# Editing a minibinder against a Miltoncostaea protein

The target is a nitroreductase/quinone reductase family protein from Miltoncostaea.

Target sequence: MGMDFTGWNRAVIEEFRANGGHVEEFATRPLVILHSVGAKSGKERLNPLMHLKEDGAIVVFASRAGEDAHPDWYYNVKANPEVEVELGDRTVRGRAEEVTGDERDRIWEEMKTKYPQFAEYEAATSRVIPVVRIHLQG

Starting binder: QLLFGETEAEYERRLMRRMKRRLRAFIEANFGRRDPALARAKIRAVERMNLPQLKRLFFILLDHADEDDDR

Structure prediction before any mutation:
């Protein structure tokens, strides 16, 4: 049975919004807030996520700290790829696309190089951690 | 970020106090009513952590956190 992160996420989101995207405990790991539609519930779901920036896009990682199951937000964006992203200073619409193959592997290596903790997540599971590009429409 | 007149060491201690406060709140929310003895043990463990240990735990919890959706 998983832990309840409702209060944790709310506190992170409130600070993010109040401070233009800055959350002191995560100052060296810039965050976005992903808005997705729950695949079963149809409700709006909010996830503060680490990311890499690309021209016209961001990349997020369904790592779930190396747990053997994909996070719910991954399934949500697969079911409904039309999303919104809070970047700190603005909220933009986006379209999610899973990155696969050699391109996925190159981006994954970049993430592990920049944040070695992601190599630990990879080692903790046999699951292939999905890499998701969000094309920004702003 | 450093406050006016604050040394790096003072900033780090202030950041650590803030991080421990948030972890205590998380532990209380998840264990405090169900298993108070376990909650106290986890809080004691957090109180002993240094800044690198706290940062590692914060990043694990951030990345583990997911909204309560059945997908």
């Amino acid at each position: 049975m998983g832990m309840d992160f409702t209060g944790w996420n709310r506190a992170v989101i409130e600070e993010f919004r109040a401070n233009g995207g800055h959350v002191e405990e995560f100052a060296t790991r810039p965050l976005v807030i992903l808005h997705s539609v729950g695949a079963k519930s149809g409700k709006e779901r909010l996830n503060p996520l680490m990311h890499l920036k690309e021209d016209g896009a961001i990349v997020v990682f369904a790592s779930r700290a190396g747990e053997d199951a994909h996070p719910d937000w991954y399934y949500n964006v697969k079911a409904n790829p039309e999303v919104e992203v809070e970047l700190g200073d603005r909220t933009v619409r986006g379209r999610a696309e899973e990155v696969t193959g050699d391109e996925r592997d190159r981006i994954w290596e970049e993430m592990k190089t920049k944040y070695p903790q992601f190599a630990e997540y990879e080692a903790a599971t046999s699951r292939v951690i999905p890499v998701v590009r969000i094309h920004l429409q702003g | 970020q450093l406050l006016f007149g604050e040394t790096e060491a003072e900033y780090e201690r202030r950041l650590m106090r803030r991080m421990k406060r948030r972890l205590r709140a998380f532990i209380e929310a998840n264990f405090g009513r169900r298993d108070p003895a376990l909650a106290r043990a986890k809080i004691r463990a957090v109180e002993r952590m240094n800044l690198p240990q706290l940062k590692r735990l914060f990043f694990i919890l951030l990345d583990h956190a997911d909204e309560d959706d059945d997908r």

All structures and outcomes here are computed predictions, not measurements.

## Candidate 1

Q: What follows from L to F at position 62, D to R at 63 and R to K at 71?

A: The candidate ranks far worse and cannot be placed reliably on the target. In the starting design, binder L62 rests against target F26 and P48, while D63 hydrogen-bonds to target S63 and the backbone of R64 and A65. Larger side chains may not fit there.

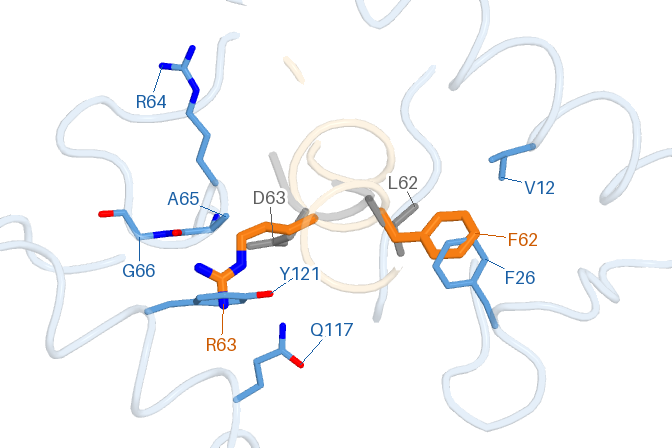
Edits 62 and 63 overlaid on the earlier pose near target F26, R64 and A65, with old side chains gray, new ones orange and target residues blue. Throughout, dashed lines are the polar contacts of just the one model drawn; some don't hold up in repeat predictions, and the text doesn't count them.

## Candidate 2

Q: What about F to R at position 26, F to L at 31 and F to L at 59?

A: Predicted binding is essentially unchanged. Binder R26 and L31 give up contact with target M3, while L59 trades target R29 for M50, Q117, F118 and Y121. Losses and gains may cancel.

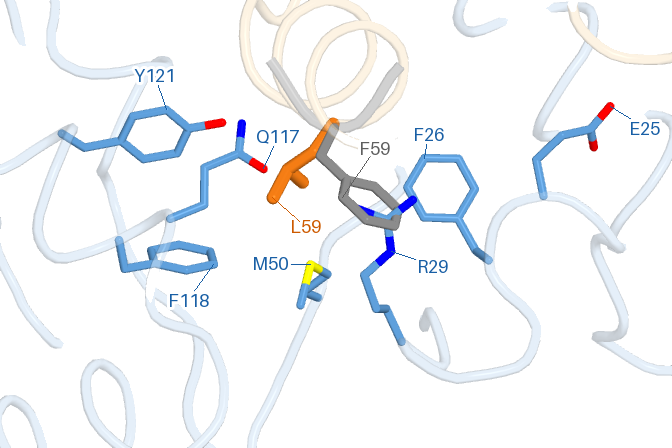
F to L at 59, near target M50, F118 and Y121.

## Candidate 3

Q: How do Q to K at position 1, F to W at 59 and D to L at 69 fare?

A: They rank about level with the start. Binder K1 keeps a backbone hydrogen bond to target E24, and W59 adds contact with target Q117. Binder L69 loses the salt bridge to target R45, which appears dispensable.

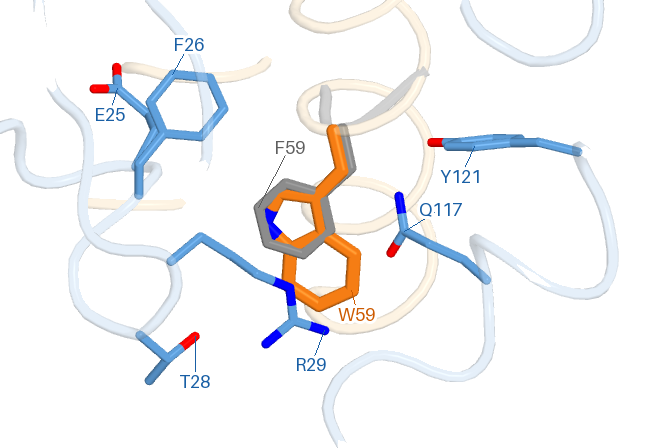
F to W at 59, near target F26, R29 and Q117.

## Candidate 4

Q: What comes of F to V at position 59, I to F at 60 and D to E at 66?

A: This candidate is predicted to bind better and becomes the running best. On the binder's third helix, V59 shifts from target F26 and R29 to M50, Q117 and F118, and F60 meets target M1 and A65. In the following loop, E66 exchanges a hydrogen bond to target N47 for one to the W73 backbone. Closer packing and longer reach may both help.

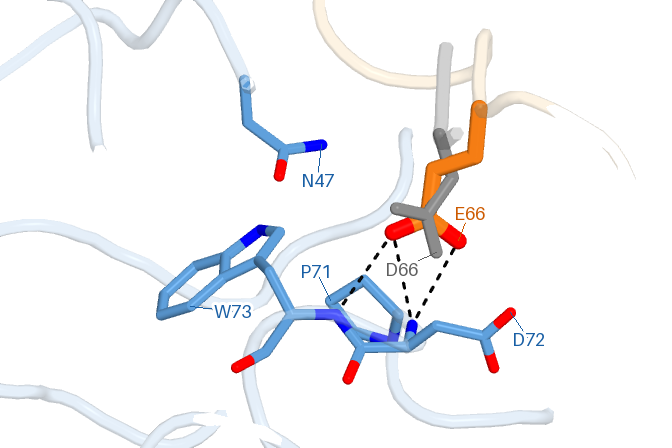
D to E at 66, near target N47, D72 and W73.

## Candidate 5

Q: And F to Y at position 58, E to L at 66 and E to Q at 67?

A: The ranking barely moves. Binder Y58 keeps the same neighbors, target W8, E25 and F26. Binder L66 loses hydrogen bonds to the target backbone but also removes an acid beside target D72, a possible trade-off. Binder Q67 forms no salt bridge.

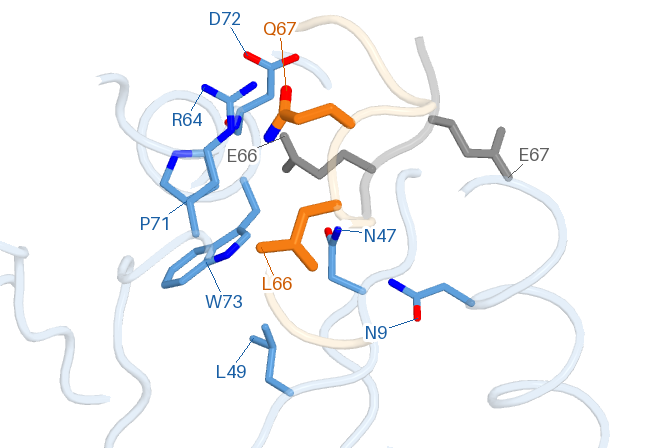
Edits 66 and 67, near target P71, D72 and W73.

## Candidate 6

Q: What happens with R to F at position 22, D to V at 63 and R to E at 71?

A: Together they are predicted to weaken binding. Binder F22 forfeits salt bridges to target E15 and E25, and V63 loses the aspartate's hydrogen bonds. Binder E71 no longer pairs with target D72 or lies against Y75. Any of these losses could contribute.

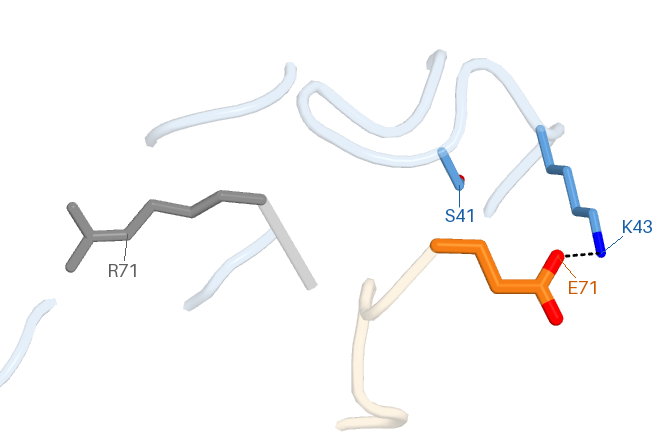
R to E at 71, with the old binder overlaid on the new pose, near target S41 and K43.

## Candidate 7

Q: How about L to I at position 23, R to N at 56 and F to V at 60?

A: This combination ranks worse. Binder I23 only grazes target W8, and neutral N56 loses the salt bridge to target E120. Binder V60 scarcely reaches target A65, suggesting that a larger side chain suits this spot.

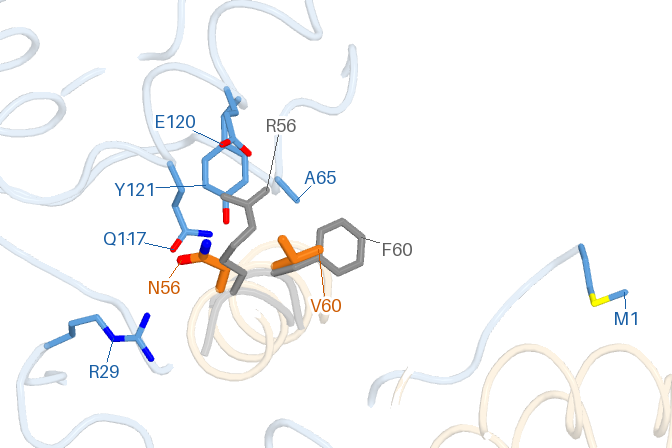
Edits 56 and 60, near target A65, Q117 and E120.

## Candidate 8

Q: What results from F to Y at position 26, F to H at 31 and R to E at 56?

A: The design is predicted to bind worse. Binder Y26 adds a hydrogen bond to the backbone of target F5, while H31 finds no lasting partner. Binder E56 replaces attraction to target E120 with a like charge, a plausible cost.

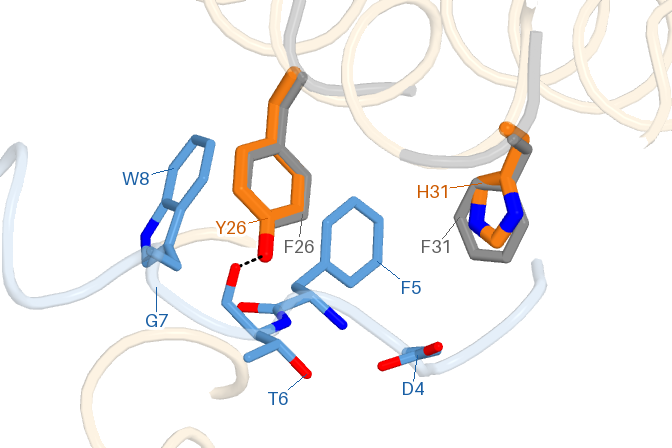
Edits 26 and 31, near target D4, F5 and W8.

## Candidate 9

Q: Where do F to Y at position 58, L to N at 62 and D to P at 63 lead?

A: The candidate ranks far worse, with no dependable binding pose. Binder Y58 was tolerated earlier, so suspicion falls on the other edits. Asparagine puts a polar group where leucine met target F26, L31 and M50, and proline removes the aspartate's hydrogen bonds and may distort the helix.

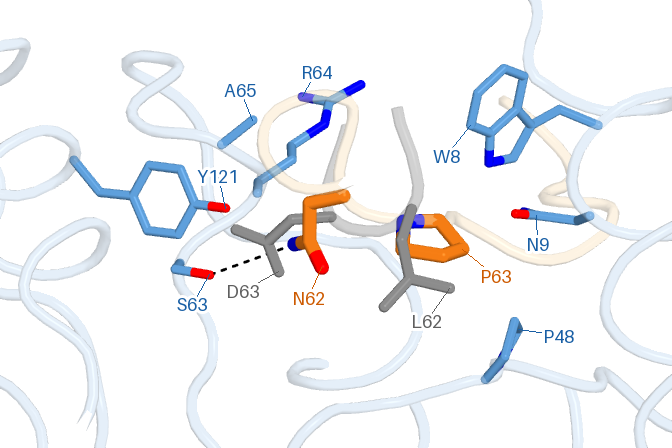
Edits 62 and 63, near target P48, S63 and A65.

## Candidate 10

Q: What do R to K at position 56, F to M at 58 and H to R at 64 bring?

A: They are predicted to strengthen binding, and all three enter the running best. Binder K56 and M58 preserve their predecessors' contacts. Binder R64 reaches target F5 and turns a hydrogen bond with target E67 into a salt bridge. That pairing may help despite nearby target R64, though no edit is tested alone.

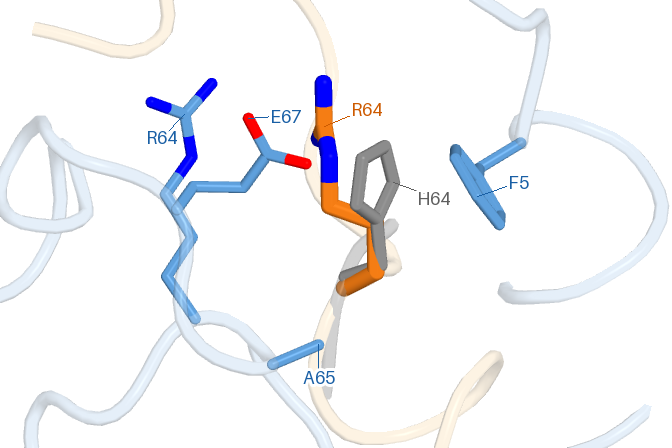
H to R at 64, near target F5, R64 and E67.

## Candidate 11

Q: What about R to Y at position 18, R to K at 22 and L to I at 62?

A: Binding is predicted to weaken. On the binder's first helix, K22 keeps its salt bridges to target E15 and E25, but Y18 loses both, probably a poor trade on this acidic patch. Binder I62 swaps target M50 for V12.

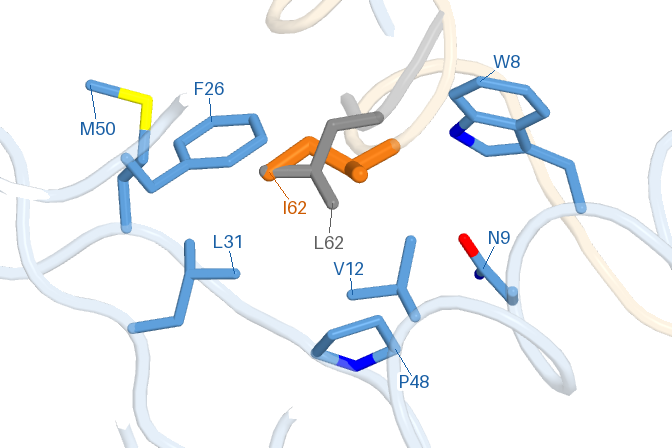
L to I at 62, near target V12, F26 and M50.

## Candidate 12

Q: How do R to L at position 64, E to D at 66 and E to D at 67 compare?

A: They rank about even with the running best. Binder L64 still touches target F5 but loses the salt bridge to target E67. Binder D66 and D67 gain bridges to target R64 and R45, respectively, perhaps compensating.

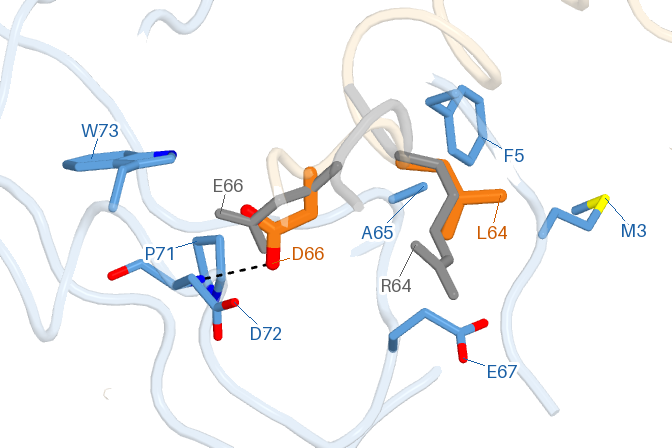
Edits 64 and 66, near target F5, E67 and D72.

## Candidate 13

Q: What follows K to G at position 56, L to A at 62 and D to E at 68?

A: Predicted binding holds steady. Binder G56 and E68 have no persistent contacts, and A62 retains only target F26. Neither the salt bridge at 56 nor leucine's bulk at 62 seems essential, although new polar contacts from binder D63 and E66 may offset the losses.

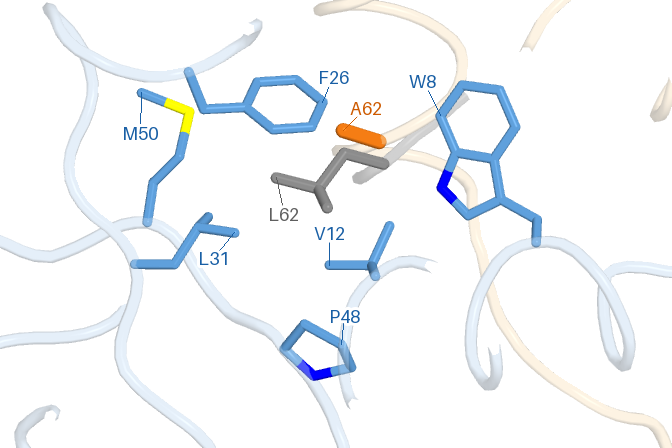
L to A at 62, near target F26, L31 and M50.

## Candidate 14

Q: And L to I at position 23, E to D at 67 and D to N at 70?

A: This design ranks better and is carried forward as the running best. Binder I23 makes no steady contact, D67 keeps hydrogen bonds to target F5 and T6, and N70 loses a salt bridge to target R45. These changes do not readily explain the gain. Elsewhere, binder R14 and R18 form new bridges to target E24, which may contribute.

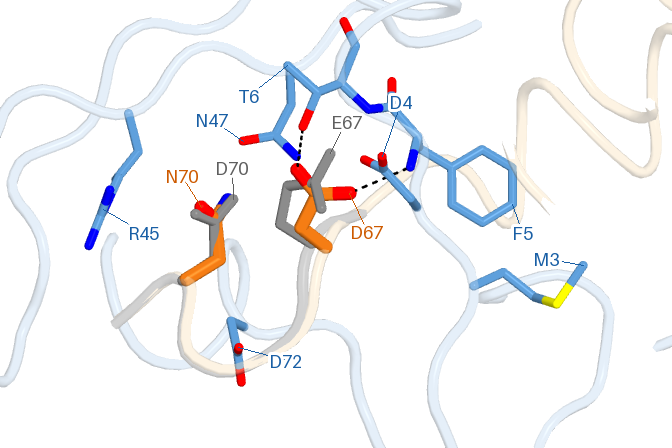
Edits 67 and 70, near target F5, T6, R45 and D72.

## Candidate 15

Q: What happens with F to V at position 31, M to L at 58 and E to K at 66?

A: The result is predicted to bind worse. Binder V31 loses target M3, while L58 keeps methionine's contacts. Binder K66 abandons hydrogen bonds to target N47, D72 and W73 and sits beside target R64, where repulsion is likely.

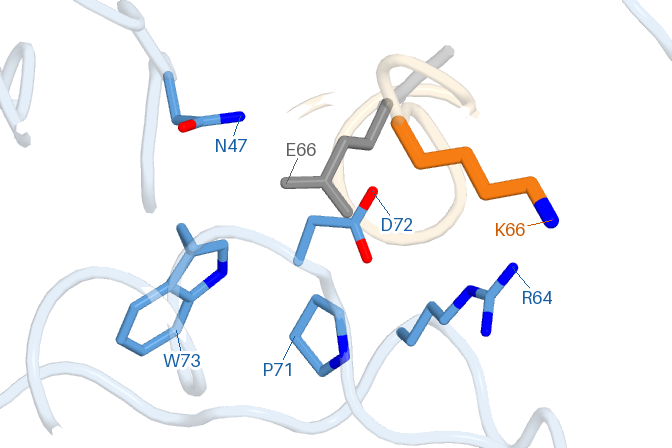
E to K at 66, near target R64, D72 and W73.

## Candidate 16

Q: What comes of M to W at position 19, D to E at 67 and R to L at 71?

A: The candidate ranks worse. Binder W19 adds a hydrogen bond to the backbone of target E25, but E67 loses target F5. Binder L71 still lies against target K40 and Y75 yet cannot form a salt bridge with D72, a possible cost.

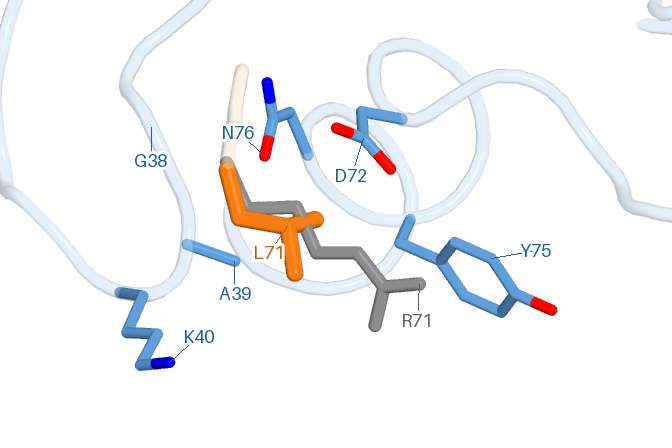
R to L at 71, near target K40, D72 and Y75.

## What the predictions favor

Candidate 14, which includes the edits of candidates 4 and 10, is the overall best and is predicted to bind far better than the start.

Final binder: QLLFGETEAEYERRLMRRMKRRIRAFIEANFGRRDPALARAKIRAVERMNLPQLKKLMVFLLDRAEDDDNR

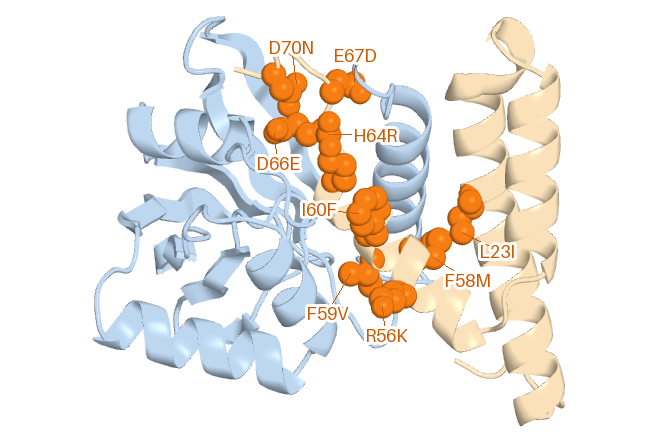
The final complex, with the target pale blue, the binder pale orange and changed side chains as orange spheres.

Because edits come in groups, individual preferences are inferences. On the binder's first helix, the predictions favor arginines at 14, 18 and 22 facing target E15, E24 and E25. On the third helix, they favor nonpolar residues at 58 to 62 against target W8, F26, M50, F118 and Y121, with some latitude in size. They also favor binder D63 for hydrogen bonding to the target's loop at 63 to 65, since every candidate replacing it ranks lower.

In the binder's tail, the favored set is E66 against the backbone of target D72 and W73, D67 beside target F5 and T6, and R71 paired with target D72. The predictions argue against an acid at binder position 56, a positive charge at 66, a polar or aromatic residue at 62, and replacing D63 or R71.